Our target is the ribosome maturation factor RimM, from Colwelliaceae.

Target sequence: MSTENQITLGKVGAVYGIKGWLRIHSFTDDPDAILDYFPWSLKLGNKTQTVEITDWRKHNKGLIVKVAGIDDRDVAQKLVSSEILVDESRLPELPEGDFYWRDLIGMKVVTNKGYDMGVVSDLLETGANDVLVVKANLNDGFGKKERLIPYTVGEAVESVSVENKQICVDWDPGF

Starting binder: SPDEYIRILRRLVEKIKDKRYKEVMMVLVEFLMRRLKRIKRGEASEEEVRRYYRRVRKAMRAMREAIEEERRAEQ

Every structure here, and every verdict on whether a substitution strengthens, weakens or maintains binding, comes from computation rather than measurement.

## Step 1: E30I

We begin with E30I, in the binder's second helix, and predicted binding is essentially unchanged. Glutamate and isoleucine both rest against the target's F175, which suggests that this contact needs no charge. The starting design remains our best so far, the incumbent.

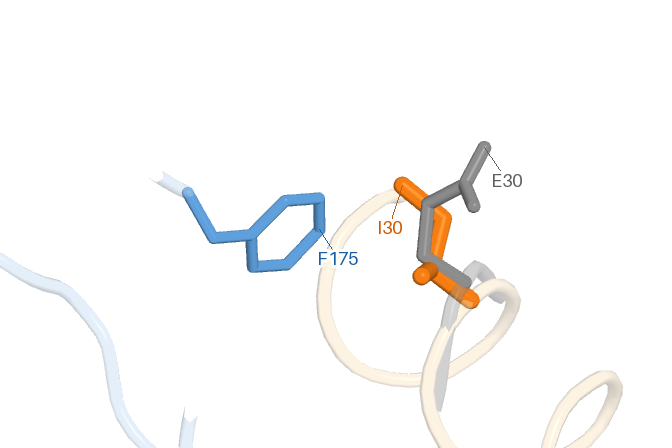
E30I beside the target's F175, with the old side chain in gray, the new one in orange and the target residue in blue. These views use one predicted model apiece and draw its polar contacts as dashes; some don't hold up in repeat predictions, and the text doesn't count them.

## Step 2: R55P+E69P

In the third helix, R55P+E69P makes predicted binding far weaker. Binder position 55 gives up the target's T152 and a salt bridge to E155, position 69 leaves the target's Y16 and H59, and the whole binder shifts. Proline cannot donate a backbone hydrogen bond, so it may disturb the helix, but we cannot divide the blame between these substitutions.

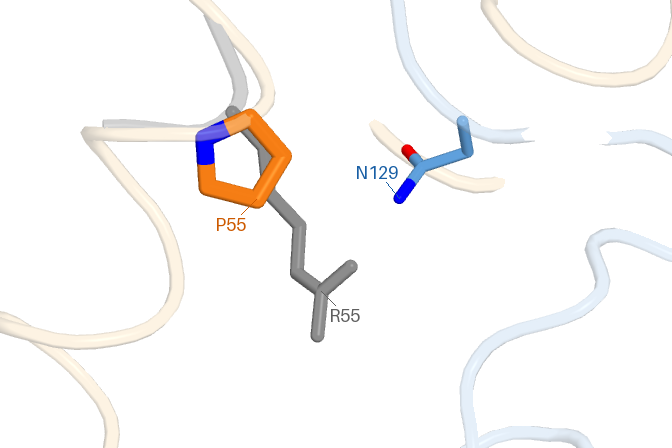
R55P near the target's N129, with the old binder overlaid on the new pose.

## Step 3: E23D

Back in the second helix, E23D gives weaker predicted binding. The glutamate lay against the target's L148, while the shorter aspartate only grazes it, and the binder's M25 and L28 lose touch with the target's T126. The charge is the same, so the likely problem is shorter reach, or aspartate's poorer fit to a helix.

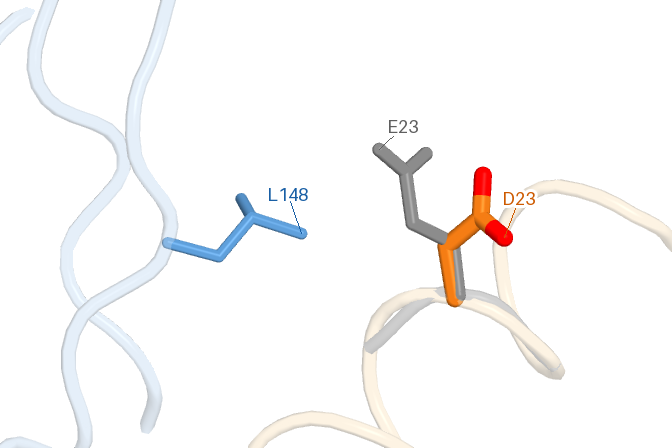
E23D and the target's L148, with the old binder overlaid on the new pose.

## Step 4: V24L

One position along, we try V24L, and predicted binding is stronger. Valine touched only V131 on the target, whereas leucine also reaches L124, T126 and L148. The longer side chain seems to fill this largely hydrophobic patch more completely. This design becomes the incumbent.

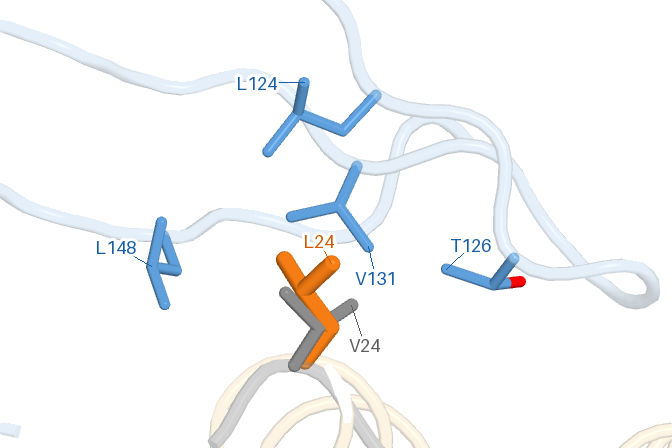
V24L among the target's L124, T126, V131 and L148.

## Step 5: R51Y

With R51Y, in the third helix, predicted binding becomes much weaker. Tyrosine still lies against the target's E155, but being neutral, it cannot replace arginine's salt bridge. Apparently it is the charge pairing that matters here.

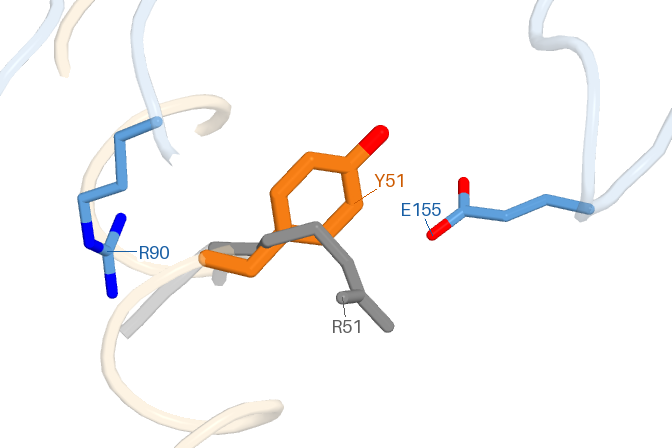
R51Y with the target's R90 and E155, the old binder superimposed on the new pose.

## Step 6: L28N+E30Y

Now take L28N+E30Y, both in the second helix: predicted binding is stronger. The binder's L28 sat against the target's T126, N129, V131 and P150. Asparagine instead hydrogen-bonds to T126 and N129, including the backbone of N129, a natural role for an amide beside a polar loop.

Meanwhile, the new tyrosine meets the target's W171 as well as F175, and the binder's R34 gains a salt bridge and a backbone hydrogen bond with the target's D170. This step alone cannot assign the credit. Both substitutions join V24L in the incumbent.

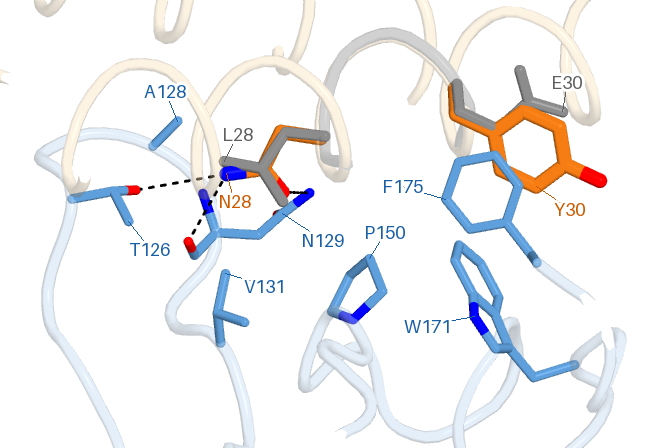
L28N+E30Y with target residues including T126, N129, W171 and F175.

## Step 7: Y30G

Y30G removes that tyrosine's side chain and leaves predicted binding weaker. Glycine keeps no lasting contact with the target's W171 or F175, and the binder's R34 also comes away from that tryptophan. The cost may lie in uncovering these aromatic rings, in glycine loosening the helix, or in both.

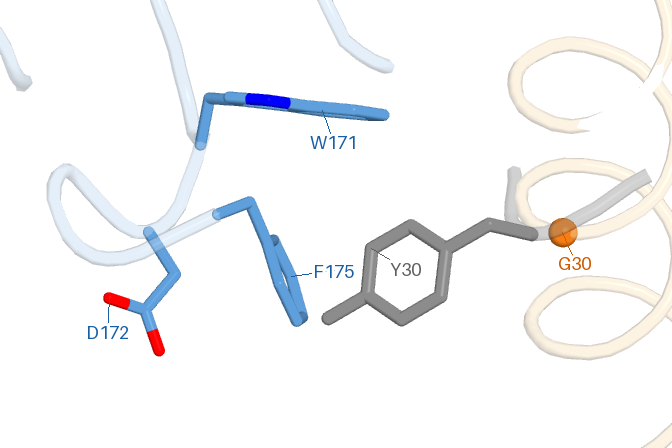
Y30G beside the target's W171, D172 and F175.

## Step 8: F31H

Next door, F31H holds predicted binding about level. Histidine keeps the phenylalanine's target neighbours, P150, T152, E155, A156 and W171, and adds hydrogen bonds to T152 and E155. However, the binder's N28 loses a hydrogen bond to the target's N129. The new bonds may only offset that loss and the cost of taking a polar ring out of water. We keep F31.

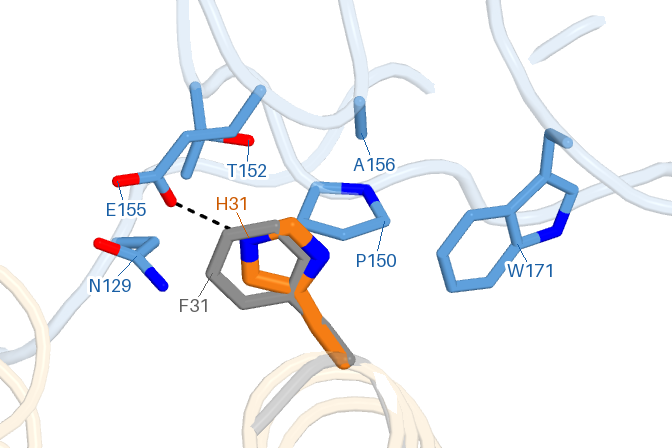
F31H among target residues including P150, T152, E155 and W171, with the old binder overlaid on the new pose.

## Step 9: R35Q

A turn further along the helix, R35Q makes little difference to predicted binding. Arginine and glutamine each only brush the target's E155, so there was probably little to lose. The incumbent retains R35.

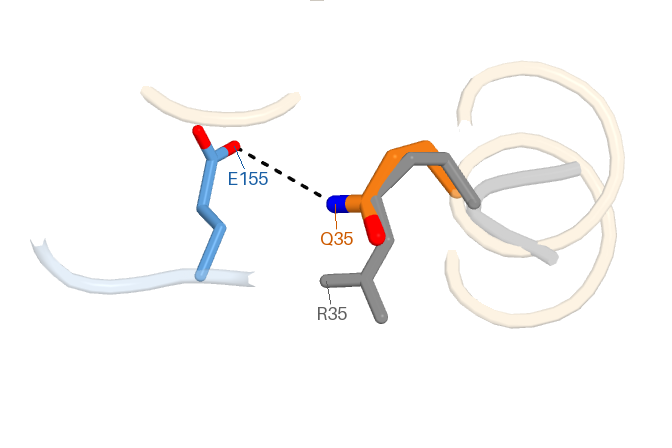
R35Q near the target's E155.

## Step 10: Y21P+E23K

Early in the second helix, Y21P+E23K produces far weaker predicted binding. The tyrosine leaned on the target's T126 and hydrogen-bonded to its backbone, and proline does neither. The binder's N28 also loses its bond to the backbone of the target's N129, while the new lysine touches the target's L148. The lost contacts point toward the proline, though this pair alone cannot settle it.

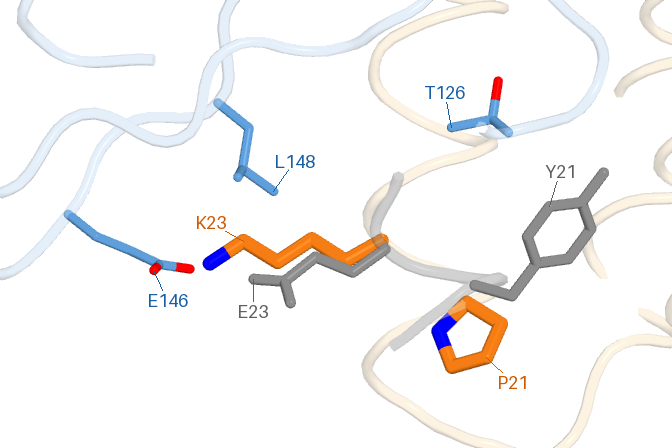
Y21P+E23K with the target's T126, E146 and L148.

## Step 11: Y30E

When Y30E restores the original glutamate, predicted binding stays about the same. Glutamate also lies against the target's W171 and F175, so this site seems to need a side chain of some length, aromatic or otherwise. Notice that this variant is the step 4 design plus L28N alone, which points to the asparagine as the main source of the gain in step 6. Y30 stays in the incumbent.

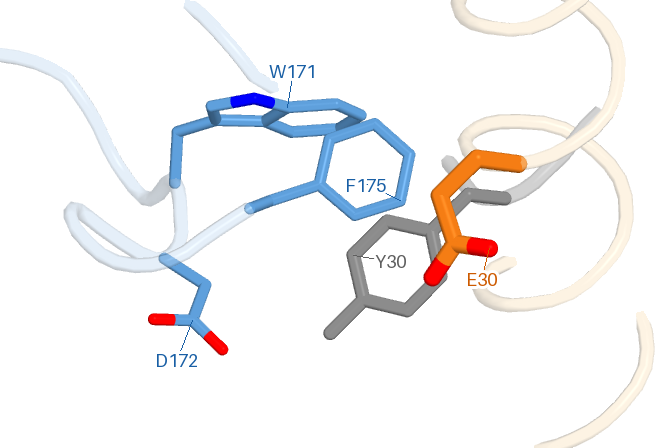
Y30E beside the target's W171, D172 and F175.

## Step 12: L24W+R35H

We turn to L24W+R35H, and predicted binding is much weaker. Tryptophan keeps the target's L124 and T126 but loses V131 and L148. Histidine gains a hydrogen bond to the target's E155, while the binder's R55 parts from the target's T152. Since position 35 tolerated glutamine, a poorly fitting tryptophan is the likelier cause, although we have not seen either substitution alone.

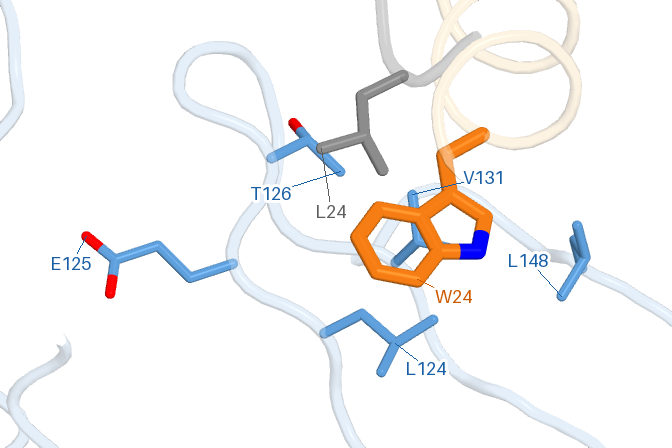
L24W with the target's L124, E125, T126, V131 and L148.

## Step 13: E23K

On its own, E23K leaves predicted binding roughly where it was. Lysine removes a negative charge near the target's E146 and touches L148, yet neither brings a clear benefit, so we keep E23. Set beside the aspartate result, this suggests that length or helix preference matters more than charge here. It also singles out Y21P as the damaging substitution in step 10.

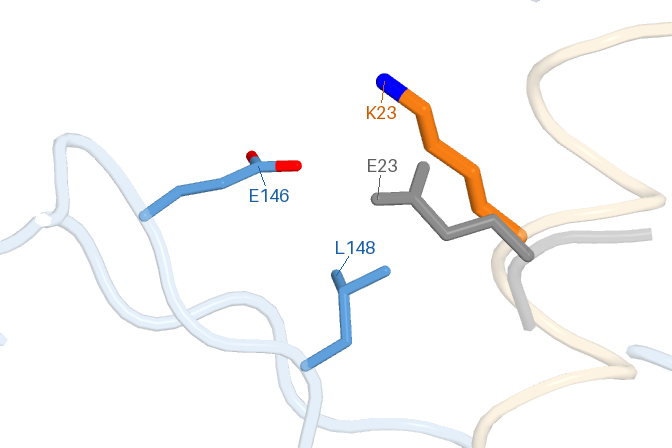
E23K near the target's E146 and L148.

## Step 14: L24Y+Y30I

For L24Y+Y30I, predicted binding comes out far weaker. Isoleucine preserves contact with the target's W171 and F175, and it was tolerated in step 1, so suspicion falls on binder position 24. Tyrosine there reaches the target's L124, T126 and L148 but, like tryptophan, misses V131. A large, flat ring may be unable to settle where branched leucine does.

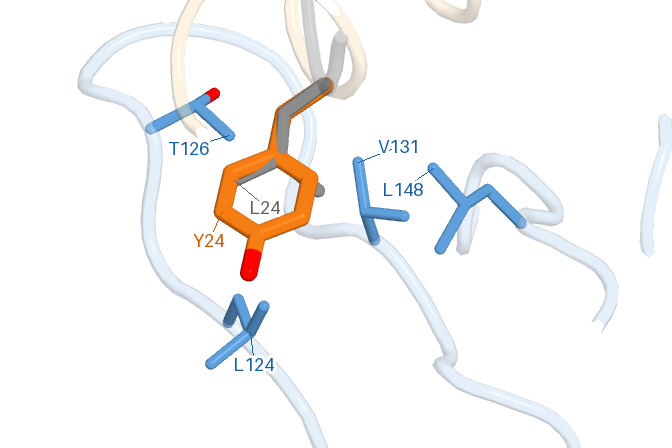
L24Y among the target's L124, T126, V131 and L148.

## Step 15: N28S

N28S results in weaker predicted binding. Serine still hydrogen-bonds to the target's N129, but loses the bonds to that residue's backbone and to T126. The binder's R55 also loses its hydrogen bond to the target's N129. A short hydroxyl apparently cannot bridge this loop as the amide does.

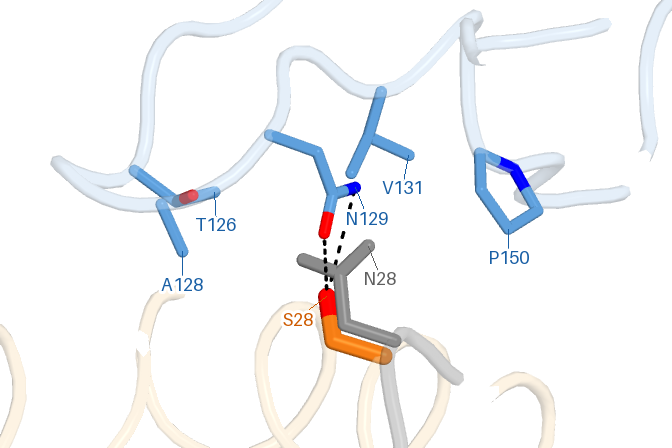
N28S with target residues including T126, A128 and N129.

## Step 16: V27A

With V27A, in the second helix, predicted binding is stronger. Alanine stays against the target's L148 and P150 but lets go of W171. The binder's R34 adds close contact with the target's D170, while its R55 leaves the target's T152. These contacts do not clearly explain the gain, though a smaller side chain may let the helix seat more comfortably. We carry V27A forward.

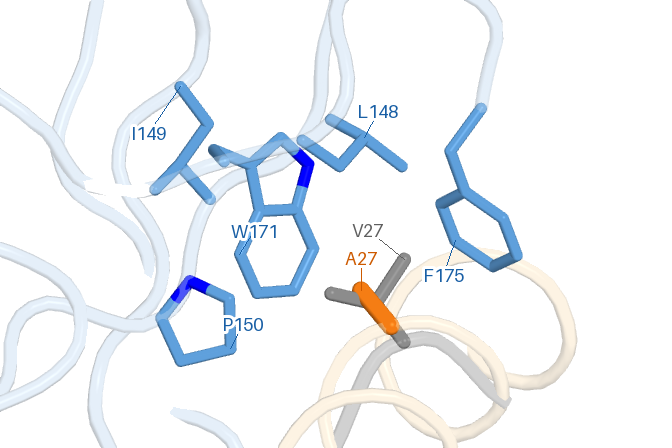
V27A among the target's L148, I149, P150, W171 and F175.

## What this target wants

The best design overall carries V24L+V27A+L28N+E30Y, and its predicted binding is far stronger than that of the starting binder, with a confidently modelled interface.

Final binder: SPDEYIRILRRLVEKIKDKRYKELMMANVYFLMRRLKRIKRGEASEEEVRRYYRRVRKAMRAMREAIEEERRAEQ

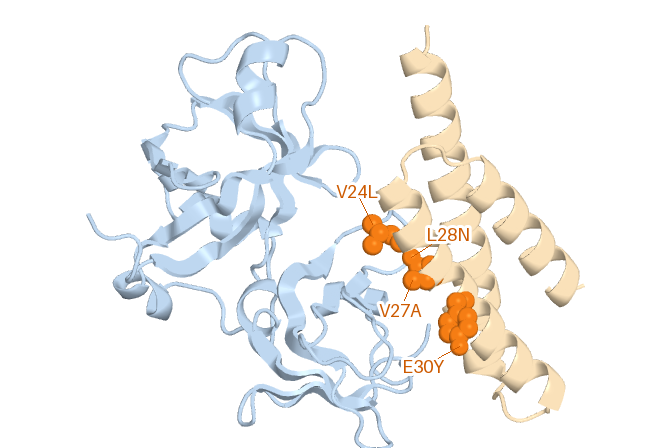
The whole final complex, with the target in pale blue, the binder in pale orange and the side chains that differ from the start as orange spheres.

So what should we take away? The binder's second helix carries most of the interface. There the predictions favor leucine at 24, for the target's hydrophobic patch around V131, a small alanine at 27, against the target's L148 and P150, and asparagine at 28, bridging the target's T126 and N129.

They also favor keeping the binder's Y21 against the target's T126, and its R51, in the third helix, paired with the target's E155. The binder's R20, R34 and R55 form modelled salt bridges to the target's E146, D170 and E155 respectively, though none was changed alone.

Other binder positions offer some freedom: glutamate or lysine at 23, tyrosine, glutamate or isoleucine at 30, phenylalanine or histidine at 31, and arginine or glutamine at 35.

The predictions disfavor cutting side chains back to aspartate at 23, serine at 28 or glycine at 30, and trading the charge at 51 for tyrosine. On the less direct evidence of paired substitutions, they also argue against large aromatic rings at 24 and prolines in the helices that face the target.